# Fitting a nanobody to the arginines and prolines of a bacterial protein

The surface this nanobody covered in the models lay on a bacterial pyridoxal phosphate homeostasis protein. It included a loop bearing glutamates, a neighbouring strand with an arginine, the ends of helices with more arginines, and a stretch rich in proline. Charged side chains, exposed backbone and nonpolar rings all sat close together.

Target sequence: MSGSVAERLASVRERVAAACARAGRPVESVTLVAVSKLKPADLIREAYAAGQRDFGENYAQELRDKAAELEDLEGLRWHAIGALQTNKVKYVARAAGAFHALDRLEVARELSKRREGAPPLPVYVEVNVGGESTKSGRRPTRSASSWMRSAPCRPPGGGADGAAAPTEEEARARADFQALRELARVHGLPGLSMGTTHDFEWAIEEGATVVRVGTAIFGERALKSP

Starting nanobody sequence: DVQLVESGGGLVQAGGSLRLSCAASGFDFSYFDMYWGRQAPGKGREWVSFIDYNGFFIAYASSVKGRFTISRDNAKNTLYLQMNNLKPEDTALYYCAKQNNGLIGPLFDSWGQGTQVTVSS

Structure prediction before any mutation:
């Protein structure tokens, strides 16, 4: 295991700042969400002690359980970033400060019901820029307002071998980010939740306002030893 | 201790404008979502406008959309509400509120004492 969570987080923040500088953007224009799915709460406490406040969870019950365990951490913000079945909305409706995977009206209605009388929950409308059932610019519910989020359409991956010129992988990722940015602009949605561990610097250069980074901060799951 | 102190209220004629301020202390303001709420005489509290911690997400109740503008200055720990084209039905005690970090209790758990806005015909 190389580096502590605090050291890895500092490294990722330097990369965010550098990407912002290359794009002529203030660092405050980008929110770093530390994706903590399947990681123990102690690692979240370590990242929090290092200044991290935004954490992402894919699984609704894990989010609820971690939010309860970590409620002593003032200013911690949970982002629900995984797809959400209607019957699991109850686990995130009060615990999350933002929801990044709104793809169905039924989920939006249940969020509204569970938050009646409260200010709206920030939401990102999920869009698959690969073109299938895309419905960009979904209107917010009464209890929610929306931003644009890219669907996870990651290239199947060939790593770059330190090449100086942009790879086909980079060009494809930037094209997807540009398409999402254009959709958000056309529909008047100011937020762009796009970019992950492998492409967040490109996403920032293409206008991301939220990036979701997991393994570069928390590492991979430890292997079991026999 | 968390403190929220509202100011800028007063008596104003219909069609007029007011700018409310909320000075925050006792917590790291830049990490919390905030909102403006109001309570009209004899009525329950209702939210009016919401702004997230970094100012990117903003929402308004339908009754004030297009007339009110929420903003925040994280360097000054201050929340603002610019209210234009005021109507008699906007008469209320206006208060700001801070995000609750826990799962139990109200979603926003700290608020100020409020500032009175009275709109005359």
């Amino acid at each position: 295991m190389s580096g502590s969570v605090a050291e890895r987080l500092a490294s990722v923040r330097e990369r965010v700042a550098a990407a912002c500088a290359r794009a002529g953007r203030p660092v405050e224009s980008v929110t770093l969400v530390a994706v903590s799915k399947l990681k123990p709460a102690d690692l979240i406490r370590e990242a929090y002690a290092a200044g991290q406040r935004d954490f992402g969870e894919n699984y609704a019950q894990e989010l609820r359980d971690k939010a309860a365990e970590l409620e002593d951490l003032e200013g911690l913000r949970w982002h629900a970033i995984g797809a959400l079945q209607t019957n699991k909305v109850k686990y995130v409706a009060r615990a999350a400060g933002a929801f990044h995977a709104l793809d169905r009206l039924e989920v939006a209605r249940e969020l509204s019901k569970r938050r009646e009388g409260a200010p709206p929950l920030p939401v990102y409308v999920e869009v698959n820029v690969g073109g299938e059932s895309t419905k960009s610019g979904r209107r917010p519910t009464r209890s929610a307002s929306s931003w644009m989020r890219s669907a996870p359409c990651r290239p199947p991956g060939g790593g770059a071998d330190g090449a100086a010129a942009p790879t086909e992988e980079e060009a494809r990722a930037r094209a997807d980010f540009q398409a999402l940015r254009e959709l958000a602009r056309v529909h008047g949605l100011p937020g762009l939740s796009m970019g992950t561990t492998h492409d967040f610097e490109w996403a920032i250069e293409e206008g991301a306002t939220v990036v979701r980074v997991g393994t570069a901060i928390f590492g991979e799951r430890a292997l079991k030893s026999p | 201790d968390v403190q929220l102190v509202e100011s800028g209220g007063g008596l104003v004629q219909a069609g007029g404008s007011l700018r409310l301020s909320c000075a925050a202390s006792g917590f790291d303001f830049s990490y919390f979502d905030m909102y403006w709420g109001r309570q009209a005489p004899g009525k329950g509290r209702e939210w009016v406008s919401f702004i997230d911690y970094n100012g990117f997400f903003i929402a308004y109740a339908s009754s004030v959309k297009g007339r009110f503008t929420i903003s925040r200055d994280n360097a000054k720990n201050t929340l603002y509400l610019q209210m234009n084209n005021l109507k008699p039905e906007d008469t209320a005690l206006y208060y700001c509120a801070k995000q609750n970090n826990g799962l139990i209790g109200p979603l926003f758990d700290s608020w100020g004492q409020g500032t009175q806005v009275t709109v005359s015909s």

Residues are numbered sequentially along each chain, without an antibody numbering scheme. All structures and changes in binding were predicted by computation, and none was confirmed by measurement. Each design was made from the best design so far and compared with it.

## CDR1 and CDR3 on the charged patch

In terms of predicted binding, F32S was a step backward from the starting design. In the binder's CDR1, Phe32 had rested against the target's Glu74 and Gly75, whereas serine only grazed target Arg77. The nanobody shifted, and its Leu103 lost contact with target Ala67 and Ala68, along with a backbone hydrogen bond to Arg94, although binder Ile104 came to lie against that arginine. Glycine leaves the backbone open to a flat ring, so the phenylalanine probably helped seat the binder. It was retained.

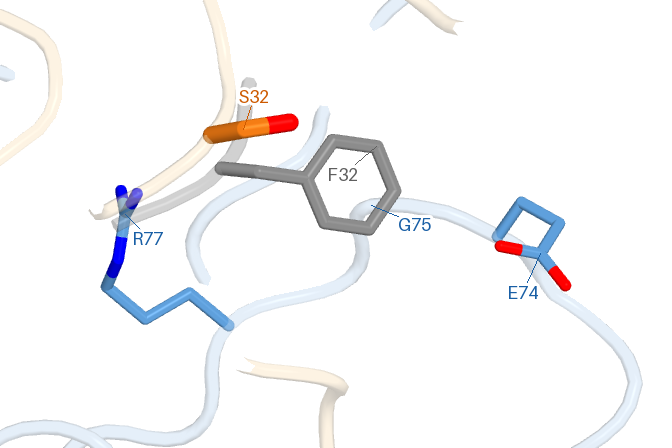
F32S near target Glu74, Gly75 and Arg77, with the old side chain in gray, the new one in orange and the target's residues in blue. The close-ups each come from a single predicted structure, whose polar contacts are dashed; the text counts only contacts that most of the models share.

Modelled binding by the Y31A/L103K variant resembled that of the starting design. Alanine at CDR1 position 31 gave up the tyrosine's contact with target Arg53 but kept its backbone hydrogen bond to Arg77. In CDR3, Leu103 had touched the target's Ala67, Ala68 and Ala95 and bonded through its backbone to Arg94. Lysine instead lay against target Glu71 and formed a salt bridge with Glu74, while the binder's framework Trp47 gained a hydrogen bond to the backbone of target Ala118. Gains and losses may have cancelled, and neither substitution was kept.

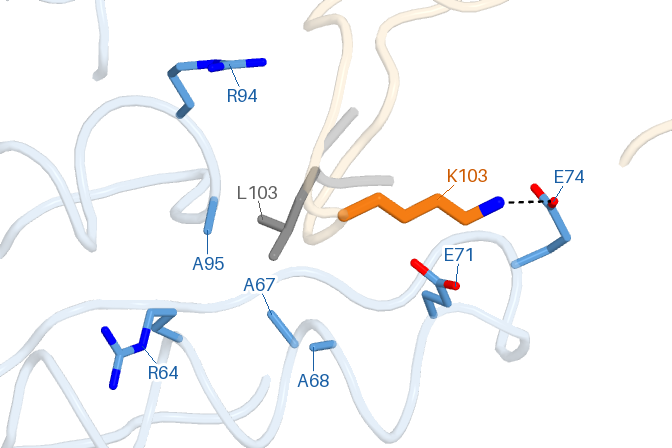
L103K among target residues including Ala67, Ala68, Glu71, Glu74 and Arg94.

When Y35I/Q99E was introduced, the computed verdict for binding was severe impairment. Binder Tyr35 had leaned on target Pro119, and Gln99 in CDR3 had only brushed target Arg77. The variant could not be placed reliably, so its new contacts were unknown. Aromatic rings pair well with proline, and losing that pairing may have mattered, but the two substitutions were not tested separately.

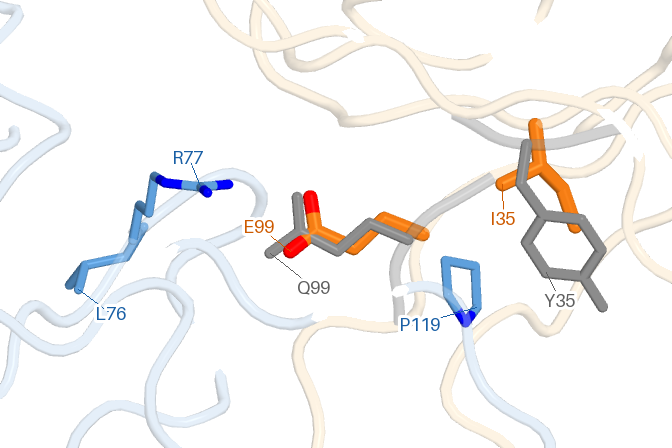
Y35I and Q99E with target Leu76, Arg77 and Pro119.

For predicted binding, D33G/I104E was a setback relative to the starting design. Binder Asp33 had formed a salt bridge with target Arg77, which glycine hardly reached. Binder Ile104 had made little contact with target Arg94; the glutamate replacing it bonded to that arginine through its backbone, while binder Leu103 lost the equivalent bond. With one hydrogen bond merely traded for another, removing the side chain beside target Arg77 was a plausible cost, though either substitution could have contributed.

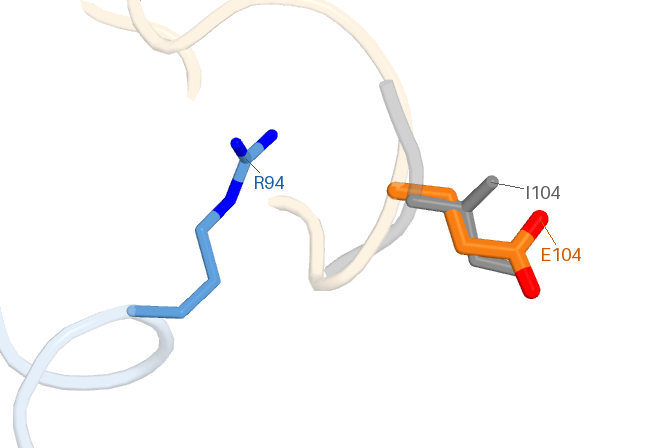
I104E beside target Arg94.

Predicted binding by the N101G variant surpassed that of the starting design. In CDR3, Asn101 had hydrogen-bonded to the backbone of target Leu73 and Gly75 and touched Glu74. Glycine made only glancing contacts, with target Leu76, Arg77 and Ala95 through Gly97, and the nanobody settled differently. Its Lys98 gained a salt bridge with target Glu74, its Trp47 bonded to the backbone of target Ala118, and its Tyr53 pressed against target Thr31.

In exchange, binder Tyr53 and Asn54 lost their respective hydrogen bonds to target Asp54 and Thr31, and binder Leu103 left target Ala67. A small, flexible residue may have allowed a better overall fit than the asparagine's hydrogen bonds did. N101G became the best design so far.

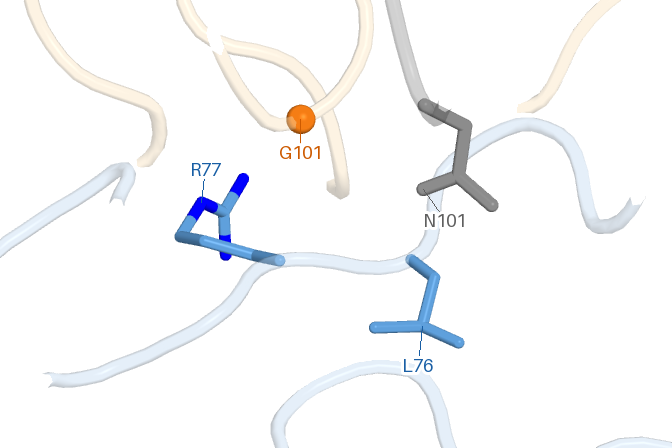
N101G near target Leu76 and Arg77, with the old binder laid onto the new pose.

## CDR2 and the middle of CDR3

In terms of computed binding, D52M/G105N was an improvement over the N101G design. Asp52 in CDR2 had lacked a steady partner, whereas methionine reached target Pro122, a ring suited to a nonpolar neighbour. Binder position 105 made no consistent contact immediately before or after the change.

The pose moved again. Binder Tyr31 gained hydrogen bonds to the backbone of target Arg53 and Gly75 and lay against Arg77, while binder Leu103 gave up its contacts with target Arg94 and Arg115. Methionine offered the more visible explanation, but replacing a glycine could also have reshaped CDR3. Both substitutions were carried forward.

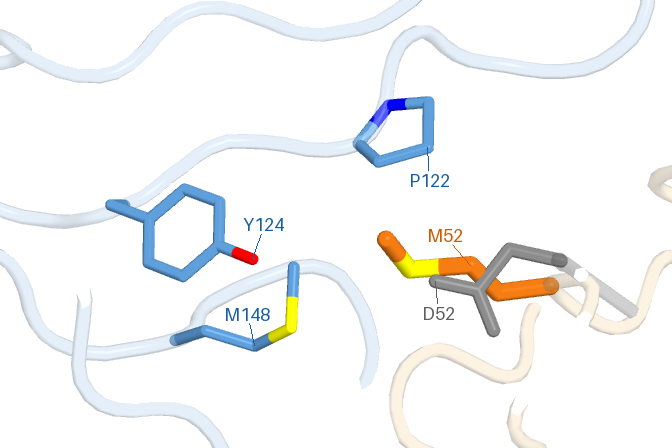
D52M with target Pro122, Tyr124 and Met148.

With I104E introduced alone, the prediction was a large loss of binding. By now, binder Ile104 lay against the target's Arg94 and Arg115 and shared a backbone-to-backbone hydrogen bond with Arg94. Glutamate might seem a natural partner for arginines, yet it only skimmed target Arg64, Lys90 and Arg94. The nanobody moved, and its Tyr31 lost the contacts it had just gained. This site appeared to favor nonpolar packing along the arginine side chains over an opposite charge, and isoleucine stayed.

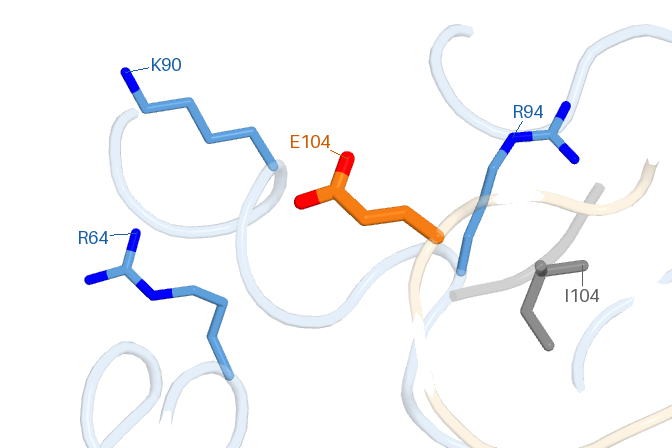
I104E near target Arg64, Lys90 and Arg94, with the old binder laid onto the new pose.

## Around the proline-rich stretch

In modelled binding, Y35D/G101P was a long step backward from the best design so far. Binder Tyr35 had covered target Pro119, and binder Gly101 had sat lightly beside target Gly75 and Leu76. No dependable pose emerged for the variant. A charge facing a proline ring could have been unfavorable, as could a stiffened CDR3, and the two effects could not be separated.

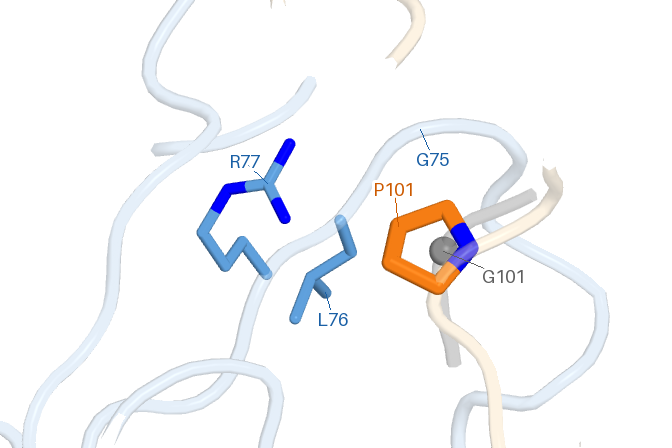
G101P beside target Gly75, Leu76 and Arg77.

Predicted binding by the Y35H/A59R variant trailed far behind that of the best design so far. The binder's Tyr35 and Ala59 had met target Pro119 and Pro120, respectively, and the new complex was too uncertain to read. Histidine is smaller and more polar than tyrosine, while arginine adds bulk and charge where a methyl group had fitted. Either might have spoiled the fit against the prolines.

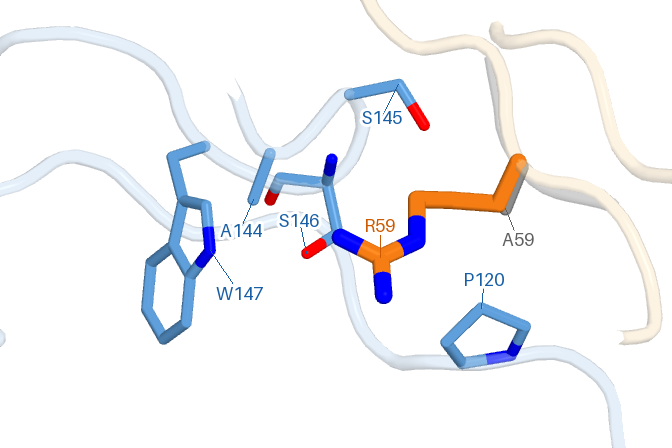
A59R near target Pro120 and Ala144 through Trp147, with the variant laid onto the earlier design's pose.

When F50Y/F57T was introduced, the computed verdict was heavily impaired binding. In CDR2, Phe50 had contacted target Pro119 and Pro122, and Phe57 had spanned target Pro120, Leu121 and Pro122. The variant had no trustworthy placement. Adding a hydroxyl to one ring and removing the other ring altogether may have disrupted this nonpolar cluster, though each change's share was unknown.

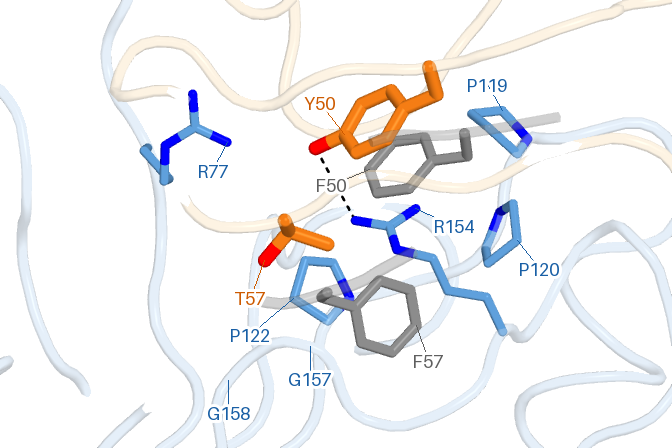
F50Y and F57T with target residues including Pro119, Pro120 and Pro122.

For predicted binding, F50R was a major step down from the best design so far. Like phenylalanine, arginine touched target Pro119 and Pro122, and it added a hydrogen bond to the backbone of Pro120. However, it also brought a positive charge close to target Arg115.

In the shifted pose, binder Tyr31 lost its hydrogen bonds to target Arg53 and Gly75 and its packing against Arg77. New contacts from the binder's Phe32, Tyr53 and Asn54 to the target's Glu74, Asp54 and Thr31 did not compensate. Charge repulsion and loss of the aromatic ring were both plausible causes, and the binder kept Phe50.

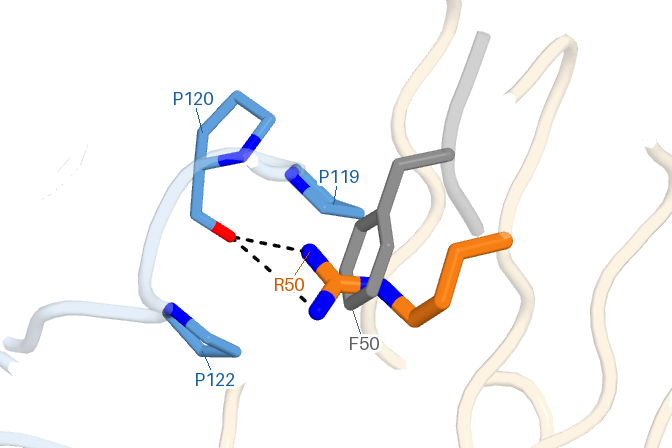
F50R against target Pro119, Pro120 and Pro122.

## Across the three binding loops

Computed binding by the D33Y/L103H variant exceeded that of the best design so far. Binder Asp33, once in a salt bridge with target Arg77, had by this stage only a faint contact with it. Tyrosine lay against the target's Arg77, Gly97 and Pro122 and hydrogen-bonded to the Gly97 backbone, a setting suited to a broad ring with a polar tip.

In CDR3, histidine settled on target Ala95, where leucine had only brushed Glu71, Arg94 and Ala95. Binder Phe57 also gained contact with target Arg142. The tyrosine's contacts were suggestive, but the gain belonged to the pair, and both were kept.

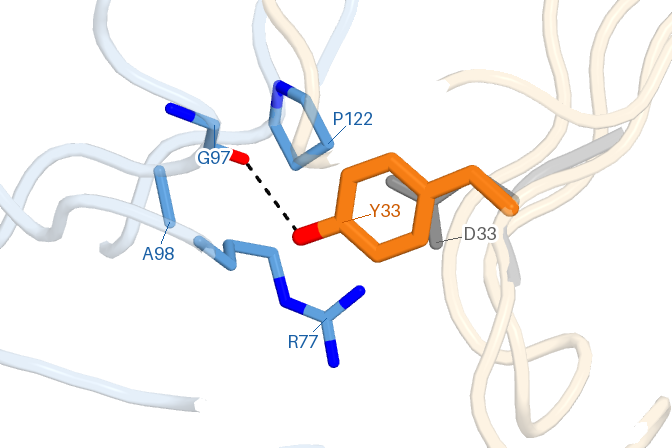
D33Y with target Arg77, Gly97, Ala98 and Pro122.

Introducing F50V/I104P brought a steep predicted fall in binding. Binder Phe50 had covered target Pro119 and Pro122, while binder Ile104 had nestled against target Arg94, Arg115 and Ala118, with its backbone bonded to that of Arg94. The models gave no reliable arrangement for the variant. Valine has less reach than phenylalanine, and proline restricts the backbone and lacks an amide hydrogen, so either could have been damaging.

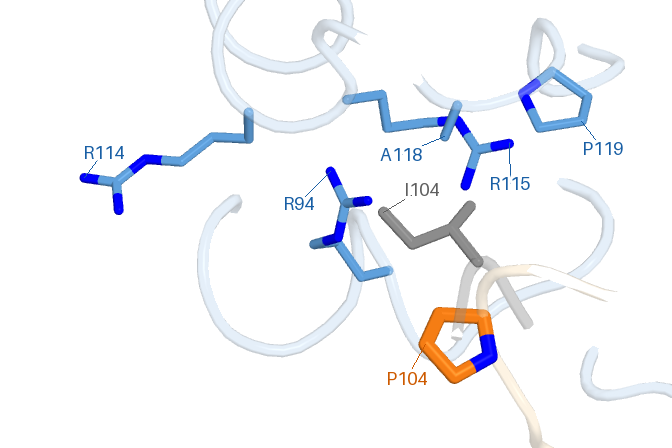
I104P among target Arg94, Arg114, Arg115, Ala118 and Pro119.

In terms of predicted binding, F56N/I104V was neither a gain nor a loss relative to the best design so far. In CDR2, Phe56 had touched target Pro190, Gly191 and Thr209, of which asparagine retained only Pro190. Binder Phe57 also lost contact with target Arg142. Valine preserved the isoleucine's backbone hydrogen bond and its packing against target Arg94, Arg115 and Ala118, suggesting that a smaller branched, nonpolar residue was enough. Neither substitution was carried forward.

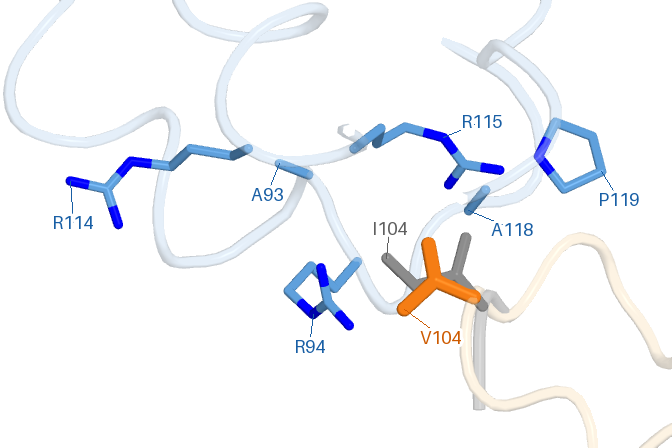
I104V with target residues including Arg94, Arg115 and Ala118.

## The whole interface

The best design overall carried D33Y/D52M/N101G/L103H/G105N and was predicted to bind far better than the starting nanobody.

Final sequence: DVQLVESGGGLVQAGGSLRLSCAASGFDFSYFYMYWGRQAPGKGREWVSFIMYNGFFIAYASSVKGRFTISRDNAKNTLYLQMNNLKPEDTALYYCAKQNGGHINPLFDSWGQGTQVTVSS

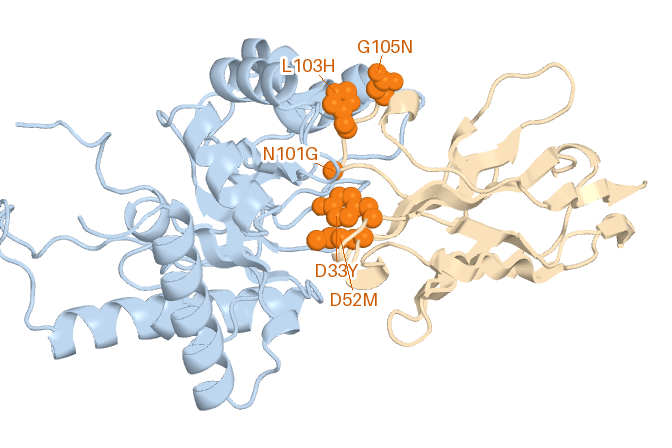
The final complex, with the target in pale blue, the binder in pale orange and the side chains that differ from the start as orange spheres.

The predictions favored a largely aromatic, nonpolar face over the target's Pro119 to Pro122, supplied by the binder's Tyr35, Trp47, Phe50, Met52, Phe57 and small Ala59. Around target Gly75 and Arg77, they favored rings at binder positions 32 and 33, though Tyr33 arrived together with His103, as Met52 did with Asn105. In CDR3, they favored glycine at 101 and a branched, nonpolar residue at 104, with its backbone free to bond to target Arg94. Binder positions 31, 56 and 103 appeared more tolerant in the combinations tried.

The clearest things to avoid, each predicted to weaken binding on its own, were serine at binder position 32, arginine at 50 and glutamate at 104. Every design that replaced binder Tyr35 also fared far worse, though always alongside another substitution. For all the charge on this surface, the predictions mostly favored close packing against its prolines and arginines, supported by hydrogen bonds to its exposed backbone.